# Fitting a helical minibinder to the loops of a bacterial cupin

How does a helix hold on to a surface made of loops and short strands? This site on a bacterial cupin type-1 domain-containing protein mixes charged aspartates and exposed backbone with prolines and aromatic rings. A binder must offer polar partners to some of these and close packing to others, here using a minibinder of 92 residues.

Target sequence: MSNPLSITFDDDGAIPNSPLPLLVYRNAVSPNPAAIERLFAANHWPPAWRDGVHPFHHFHSTAHEVLGVARGEVSVLFGGPSGEVLTVKAGDVVVVPAGVAHCNQRQSPDLLIVGAYPDNGPDPDLCRGRPEDHDAAKQAVAAVPLPGADPVEGKDGALPRLWR

Starting binder sequence: QLSPAERARREAAWQRVKFPVSIFYRERLPEVRRRIRRLRRELRRARRRNRRRRRRLAARAAQAVRQFRWLQREYERVRERFSAFYQRHFGQ

Folding the sequences together gives this model.
């Protein structure tokens, strides 16, 4: 089984990002919101919402996040203003480590994303990357527990291997 | 057909209306889910001995579950309205 795309983003002084890689699984799930929710829940990432990605740079300092694209497509700038734009579409999954910023650049009209968080950690906050908040956010990111299972591939999947 | 600049302006306006609505539901739903989890834990601890407390906890949990389901349905309806508007005005 091939590894997902794996990208790290450096701390830019305002946005902590993470030494853990962002993971992208292409065409890895059924493009159906209920099916994605069942898969994430079975892998101990209970689904929290169905929506899109906010159009401003943001990150969660308290929780890792998985995004499963159920419908449509979106281009997201990950890692802050100097990061990387990735386009993901129905059937794709992105695992966003705590601290890694993301910002919607462009989307299809029918975009629907299932968002979920691991059940072994706190609920997510919402951080905008203010420089005065950086040190506290970086400290919070470092304290987020590693999930025991990959949201797509389960306990023996790529995430436990790549997030060490 | 819209120019790129006009499309960008209209998409930004749509996002300005949609974003506060998305934030409201995405903050409220976990709060209600945490309340349900708390009430169910308390109900398990208040088993057979305390029937009055058990009835109160069960009623509060049931109310919270109804609120959660209502919020989920409202969120889905609102999101679909935003998506339909986007399709009519920006879709191809």
């Amino acid at each position: 089984m091939s590894n997902p795309l794996s990208i790290t983003f450096d701390d830019d002084g305002a946005i902590p990002n993470s030494p853990l890689p962002l993971l992208v699984y292409r065409n890895a799930v059924s493009p159906n919101p209920a099916a994605i929710e069942r898969l994430f829940a079975a892998n101990h990432w209970p689904p929290a919402w169905r929506d899109g990605v906010h159009p401003f740079h943001h990150f969660h300092s308290t929780a890792h996040e998985v995004l499963g694209v159920a419908r449509g497509e979106v281009s997201v700038l990950f890692g802050g203003p100097s990061g990387e734009v990735l386009t993901v579409k129905a059937g794709d999954v992105v695992v966003v480590p705590a601290g890694v910023a993301h910002c919607n650049q462009r989307q299809s009209p029918d975009l629907l994303i299932v968002g979920a968080y691991p059940d072994n950690g706190p609920d997510p906050d919402l951080c905008r990357g203010r420089p005065e908040d950086h040190d506290a956010a970086k400290q919070a990111v470092a304290a987020v527990p590693l999930p025991g299972a990959d949201p797509v591939e389960g306990k023996d999947g790529a995430l436990p291997r790549l997030w060490r | 057909q819209l120019s790129p600049a006009e499309r960008a302006r209209r998409e930004a306006a749509w996002q300005r209306v949609k974003f506060p609505v998305s934030i409201f539901y995405r903050e409220r739903l976990p709060e209600v889910r945490r309340r349900i989890r708390r009430l169910r834990r308390e109900l398990r601890r208040a088993r057979r001995r305390n029937r009055r407390r058990r009835r109160r906890l069960a009623a509060r949990a049931a109310q919270a579950v109804r609120q959660f389901r209502w919020l989920q349905r409202e969120y889905e309806r609102v999101r679909e309205r935003f998506s339909a508007f986007y399709q009519r005005h920006f879709g191809q």

All structures and outcomes here come from computation, and none from experiment. Each design is made from the baseline, meaning the best design so far, and compared with it. Mutations are always in the binder.

## The target's aspartates and the edges of the site

In the starting binder, I23 packs against the target's H54 and R34 forms a salt bridge with its D123, both from the first helix. Y75, on the second helix, rests on the target's D51 and hydrogen-bonds to it. True or false: combining I23→F, R34→K and Y75→K strengthens binding.

Result: False; predicted binding gets weaker. The model finds no reliable placement for this design, so its contacts are unknown. Size, charge or hydrogen bonding changes at each site, and this design alone cannot apportion the blame.

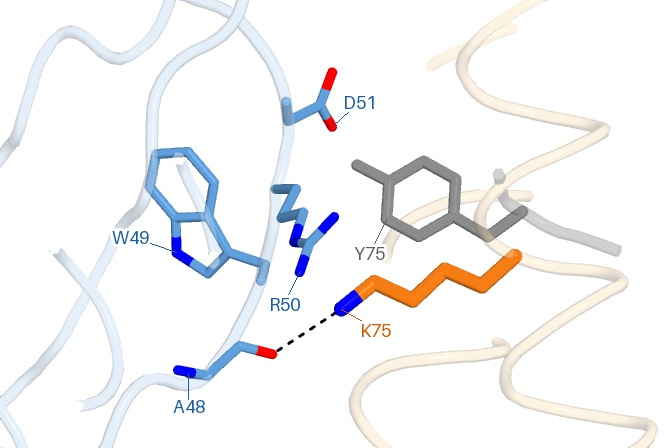
Y75→K beside the target's A48, W49, R50 and D51, with the old side chain gray, the new one orange and target residues blue. Here and below, any dashes link polar atoms that lie close in one sampled model; the text goes by what most predictions agree on, which may be fewer bonds.

The binder's E31, on the first helix, makes no lasting contact with the target. Would you expect E31→T to destabilise the complex?

Result: Yes, the complex is likely destabilised, and no dependable pose emerges. Contacts do not explain this. Threonine branches close to the backbone and suits helices less well than glutamate, so the cost may lie within the binder.

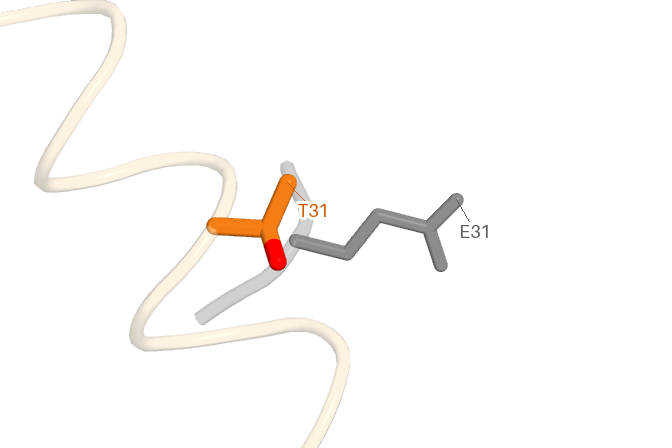
E31→T, with no target residue near enough to be drawn.

Further along that helix, R33 only grazes the target's P47 and A48. Is the interaction likely to be reinforced by R33→Y?

Result: No, it is likely undermined, and the binder's position becomes uncertain. A flexible, positively charged side chain may suit this edge better than a rigid ring.

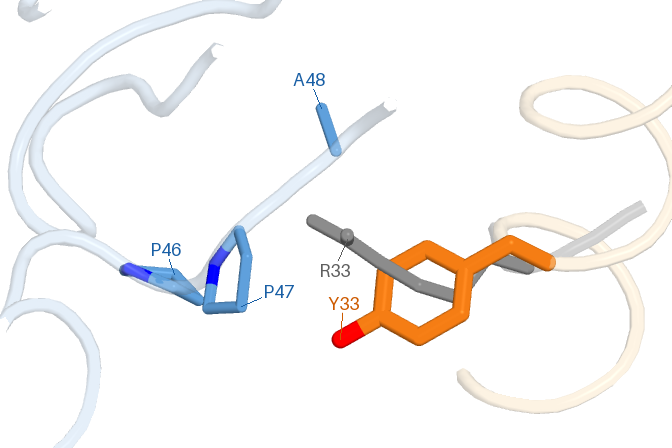
R33→Y, overlaid on the baseline pose, near the target's P46, P47 and A48.

On the second helix, Y86 packs against the target's P109 and hydrogen-bonds to the backbone of its Q107. How would Y86→W change the binder's engagement with the target?

Result: It is predicted to weaken engagement, leaving no trustworthy pose. Tryptophan is still aromatic, but it lacks the hydroxyl and may be too broad for this loop.

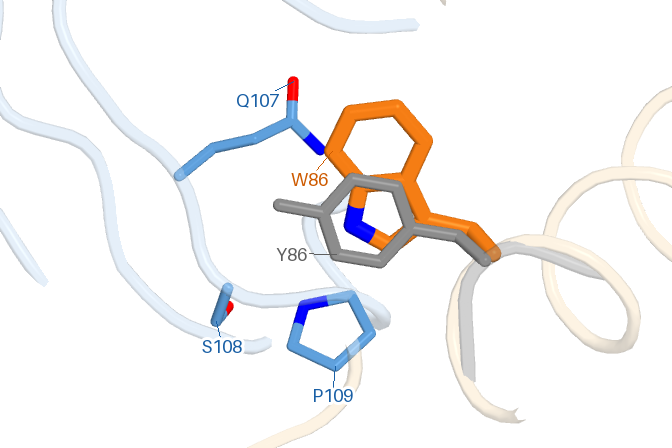
Y86→W, overlaid on the baseline pose, beside the target's Q107, S108 and P109.

The binder's R34 pairs with the target's D123, while E31 and the second helix's F68 have no consistent partners. How would E31→T, R34→K and F68→H together change the interaction?

Result: They would be expected to weaken it, and the model cannot settle on a placement. E31→T is unfavorable by itself, so the design says little about the other mutations.

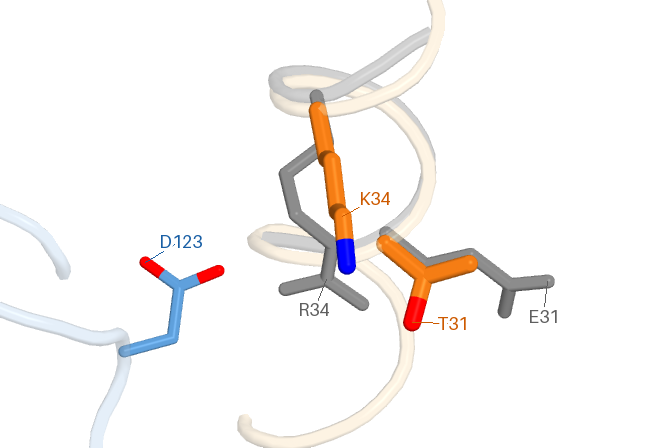
R34→K and E31→T, shown with the target's D123.

Return to the binder's Y75, whose ring and hydroxyl meet the target's D51. Would Y75→K alone tighten or loosen the grip?

Result: Loosen it, according to the prediction, with no convincing pose. Lysine could in principle pair with aspartate, but it gives up the ring's flat packing surface and brings positive charge near the target's R50. Either may outweigh the attraction.

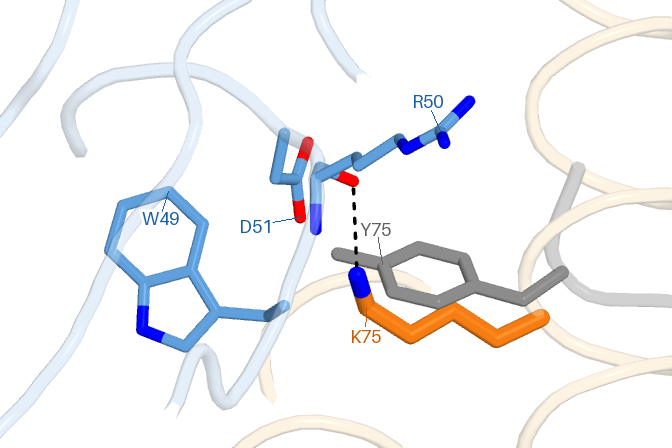
Y75→K next to the target's W49, R50 and D51.

## The target's stretch from W49 to P55

On the binder's first helix, A5 has no steady target contact and Q15 packs against the target's P55. Y75 still hydrogen-bonds to the target's D51. True or false: A5→E, Q15→W and Y75→F together strengthen binding.

Result: True, predicted binding improves greatly, and this design becomes the baseline with all three mutations carried forward. W15 lies against P55, F75 keeps the packing on D51 without the hydrogen bond, and E5 stays out of the interface. Aromatic rings often stack well on proline, which makes W15 a plausible contributor, but no mutation is isolated here.

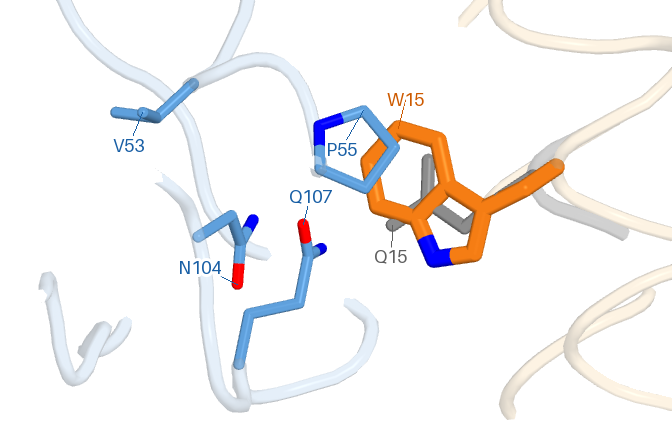
Q15→W among the target's V53, P55, N104 and Q107.

In this baseline, the first helix's R26 packs against the target's W49 and D51, forms a salt bridge with D51, and hydrogen-bonds to H54 and the backbone of G52. Would you expect R26→L to destabilise the complex?

Result: Yes, the complex is likely destabilised by a wide margin, and no reliable pose remains. Leucine offers a nonpolar surface but neither charge nor side-chain hydrogen bonds, which probably leaves this polar patch unsatisfied.

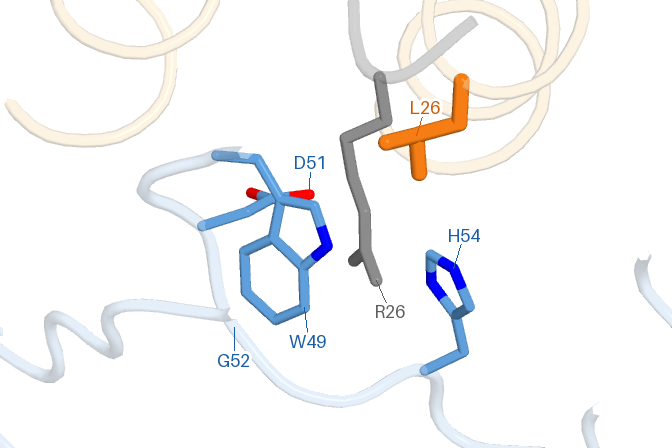
R26→L facing the target's W49, D51, G52 and H54.

About a turn away, the binder's I23 now just brushes the target's H54 and L126. Is the interaction likely to be reinforced by I23→K?

Result: No, it is likely to be severely undermined, and the binder cannot be placed with confidence. Such light contacts hardly explain so large a loss. Partly burying a charge beside leucine and histidine may be costly.

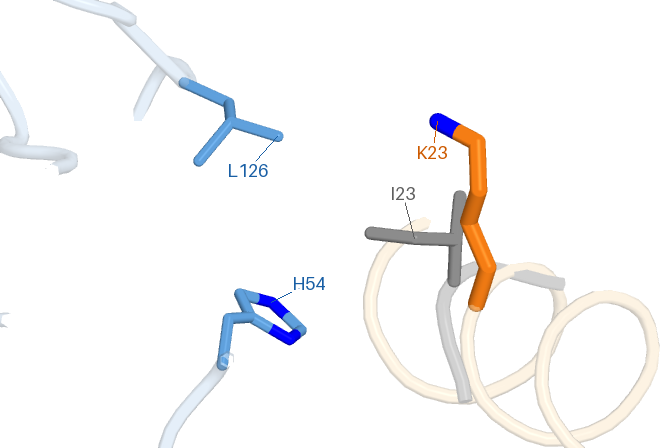
I23→K, overlaid on the baseline pose, near the target's H54 and L126.

Consider again the binder's R26 and its links to the target's W49, D51, G52 and H54. How would R26→S change engagement?

Result: It is predicted to weaken engagement sharply, again without a dependable pose. Serine is polar, but short and uncharged. Taken with leucine, this suggests that the position needs arginine's combination of reach, charge and hydrogen-bond donors.

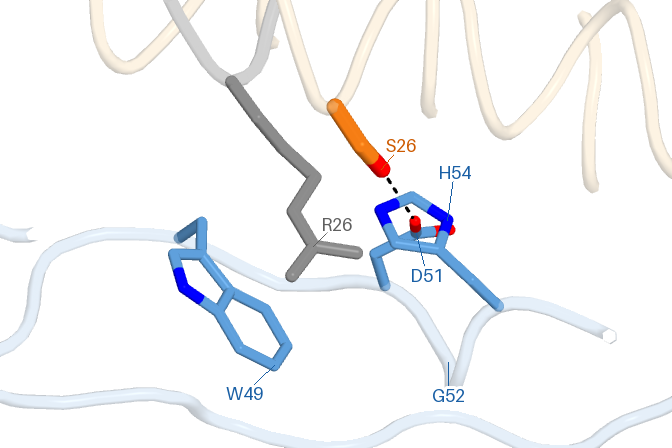
R26→S with the target's W49, D51, G52 and H54.

## Both helices around the target's P47 and R50

The binder's R33 now hydrogen-bonds to the backbone of the target's P47. On the second helix, F75 packs on the target's D51 and E80 forms a salt bridge with its R71. How would R33→E, F75→Y and E80→M change the interaction?

Result: They would be expected to weaken it greatly. Y75 regains the hydrogen bond to D51 and also packs on the target's W49. However, E33 merely packs on the target's P46, and M80 has no steady partner. The binder's R79 loses its hold on the target's R50 and sits near the like charge of R71. The lost polar contacts plausibly outweigh the restored one, though the mutations cannot be judged separately.

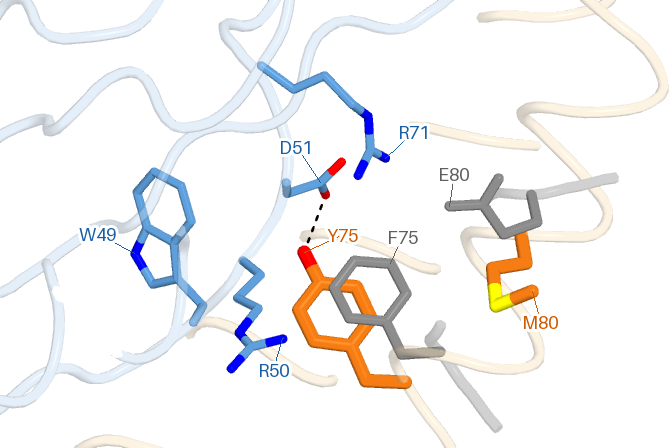
F75→Y and E80→M with the target's W49, R50, D51 and R71.

In the baseline, the binder's R79 hydrogen-bonds to the target's R50 backbone and packs on R50 and L112. I23 lightly touches the target's H54 and L126, and R33 bonds to its P47 backbone. Would I23→V, R33→I and R79→Y tighten or loosen the grip?

Result: Loosen it considerably, the model predicts, and the pose is unresolved. Removing both arginines probably sacrifices their bonds to the target's backbone, but the smaller valine could also contribute.

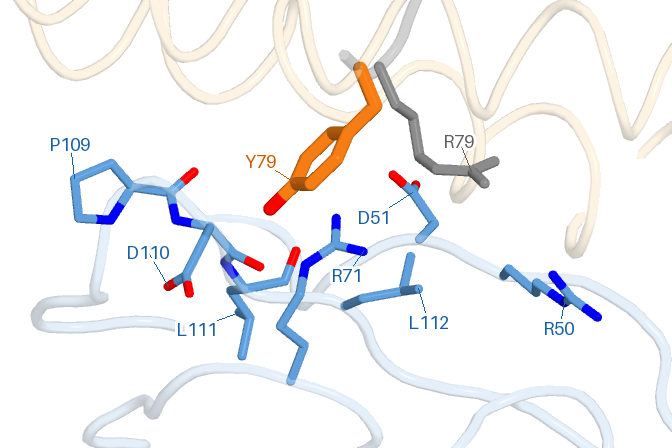
R79→Y, overlaid on the baseline pose, among the target's R50, D51, R71, P109, D110, L111 and L112.

## The surface around the target's A48

The binder's L29, on the first helix, makes only glancing contact with the target's A48. True or false: L29→F strengthens binding.

Result: False; predicted binding gets much weaker, with no credible pose. A light contact need not mean spare room, and the ring may crowd either the target or the binder's own helices.

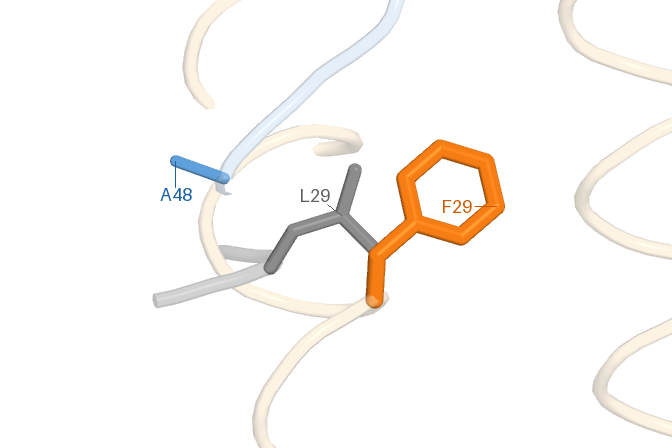
L29→F beside the target's A48.

Its neighbor in the helix, P30, has no lasting contact with the target. Would you expect P30→M to destabilise the complex?

Result: No, the complex is likely stabilised, and substantially. This design becomes the baseline, adding M30 to the retained mutations. M30 packs against the target's A48, Y117, D123 and P124. The binder's L29 now packs on the target's W49, and R33 exchanges its bond to the P47 backbone for bonds to the backbones of P46 and Y117. The salt bridge from the binder's E80 to the target's R71 disappears, so it seems dispensable here.

Methionine's flexible, nonpolar chain probably fills space that proline cannot reach. Replacing proline also restores a backbone hydrogen-bond donor, which may regularise the helix.

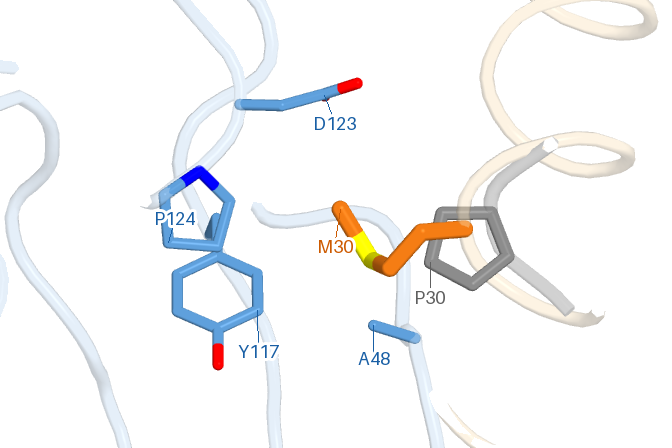
P30→M amid the target's A48, Y117, D123 and P124.

## The target's D51 and the binder's periphery

On the first helix, K18 forms a salt bridge with the target's D51. Neither W14 nor the second helix's F85 touches the target consistently. Is the interaction likely to be reinforced by W14→Y, K18→R and F85→Y?

Result: No, it is likely left about as it is, and the baseline stands. R18 keeps the salt bridge, and neither tyrosine finds a steady partner. The binder's W15 gains packing on the target's Q107, and R33 gains a bond to the P47 backbone while losing its packing on Y117. The binder's R37 loses a bond to the target's G121 backbone. These conservative mutations appear to trade contacts without net benefit.

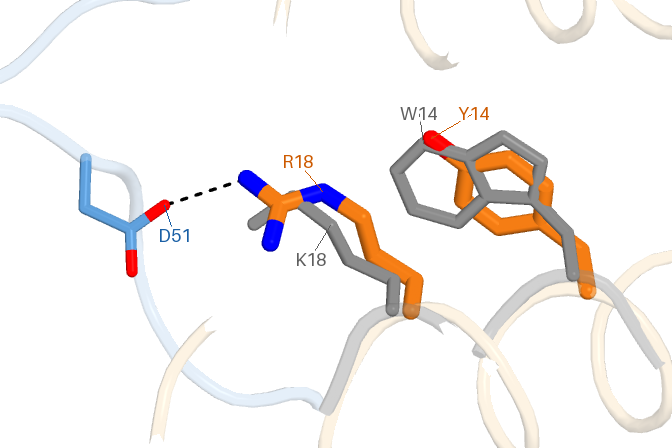
K18→R and W14→Y, shown with the target's D51.

## The whole interface

The best design carries A5→E, Q15→W, P30→M and Y75→F. It is predicted to bind far better than the starting binder, with a confidently modelled interface.

Final binder sequence: QLSPEERARREAAWWRVKFPVSIFYRERLMEVRRRIRRLRRELRRARRRNRRRRRRLAARAAQAVRQFRWLQREFERVRERFSAFYQRHFGQ

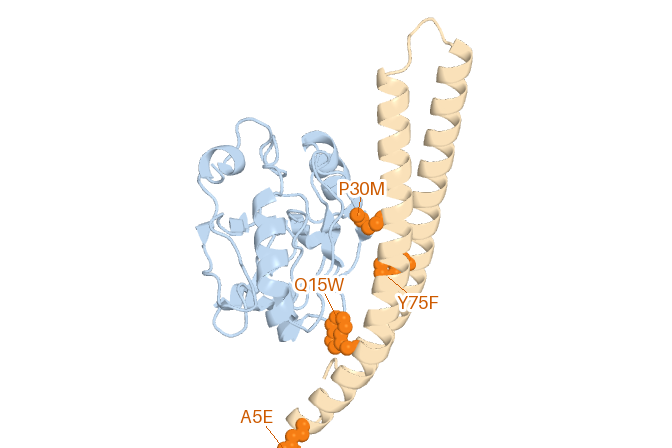
The final complex, with the target pale blue, the binder pale orange and side chains that differ from the start as orange spheres.

The predictions favor a binder that surrounds the target's D51 with a long, charged arginine at position 26, a lysine or arginine at 18, a hydrogen-bonding serine at 22 and an aromatic ring at 75. Near the target's D123, the binder's R33, R34 and R37 supply salt bridges. R33, R37 and R79 also hydrogen-bond to the target's backbone.

For packing, they favor a flexible nonpolar side chain at binder position 30, the only site where a lone mutation brings a gain, with leucine beside it at 29. The binder's W15 covers the target's P55, F19 meets H54 and F56, and Y86 lies against P109. W15 and F75 are supported only as part of a combination.

The predictions argue against leucine or serine at binder position 26, lysine at 23 or 75, proline at 30 and threonine at 31. They also discourage phenylalanine at 29, tyrosine at 33 and tryptophan at 86, where a new or larger ring seems to fit less well than the side chain it replaces.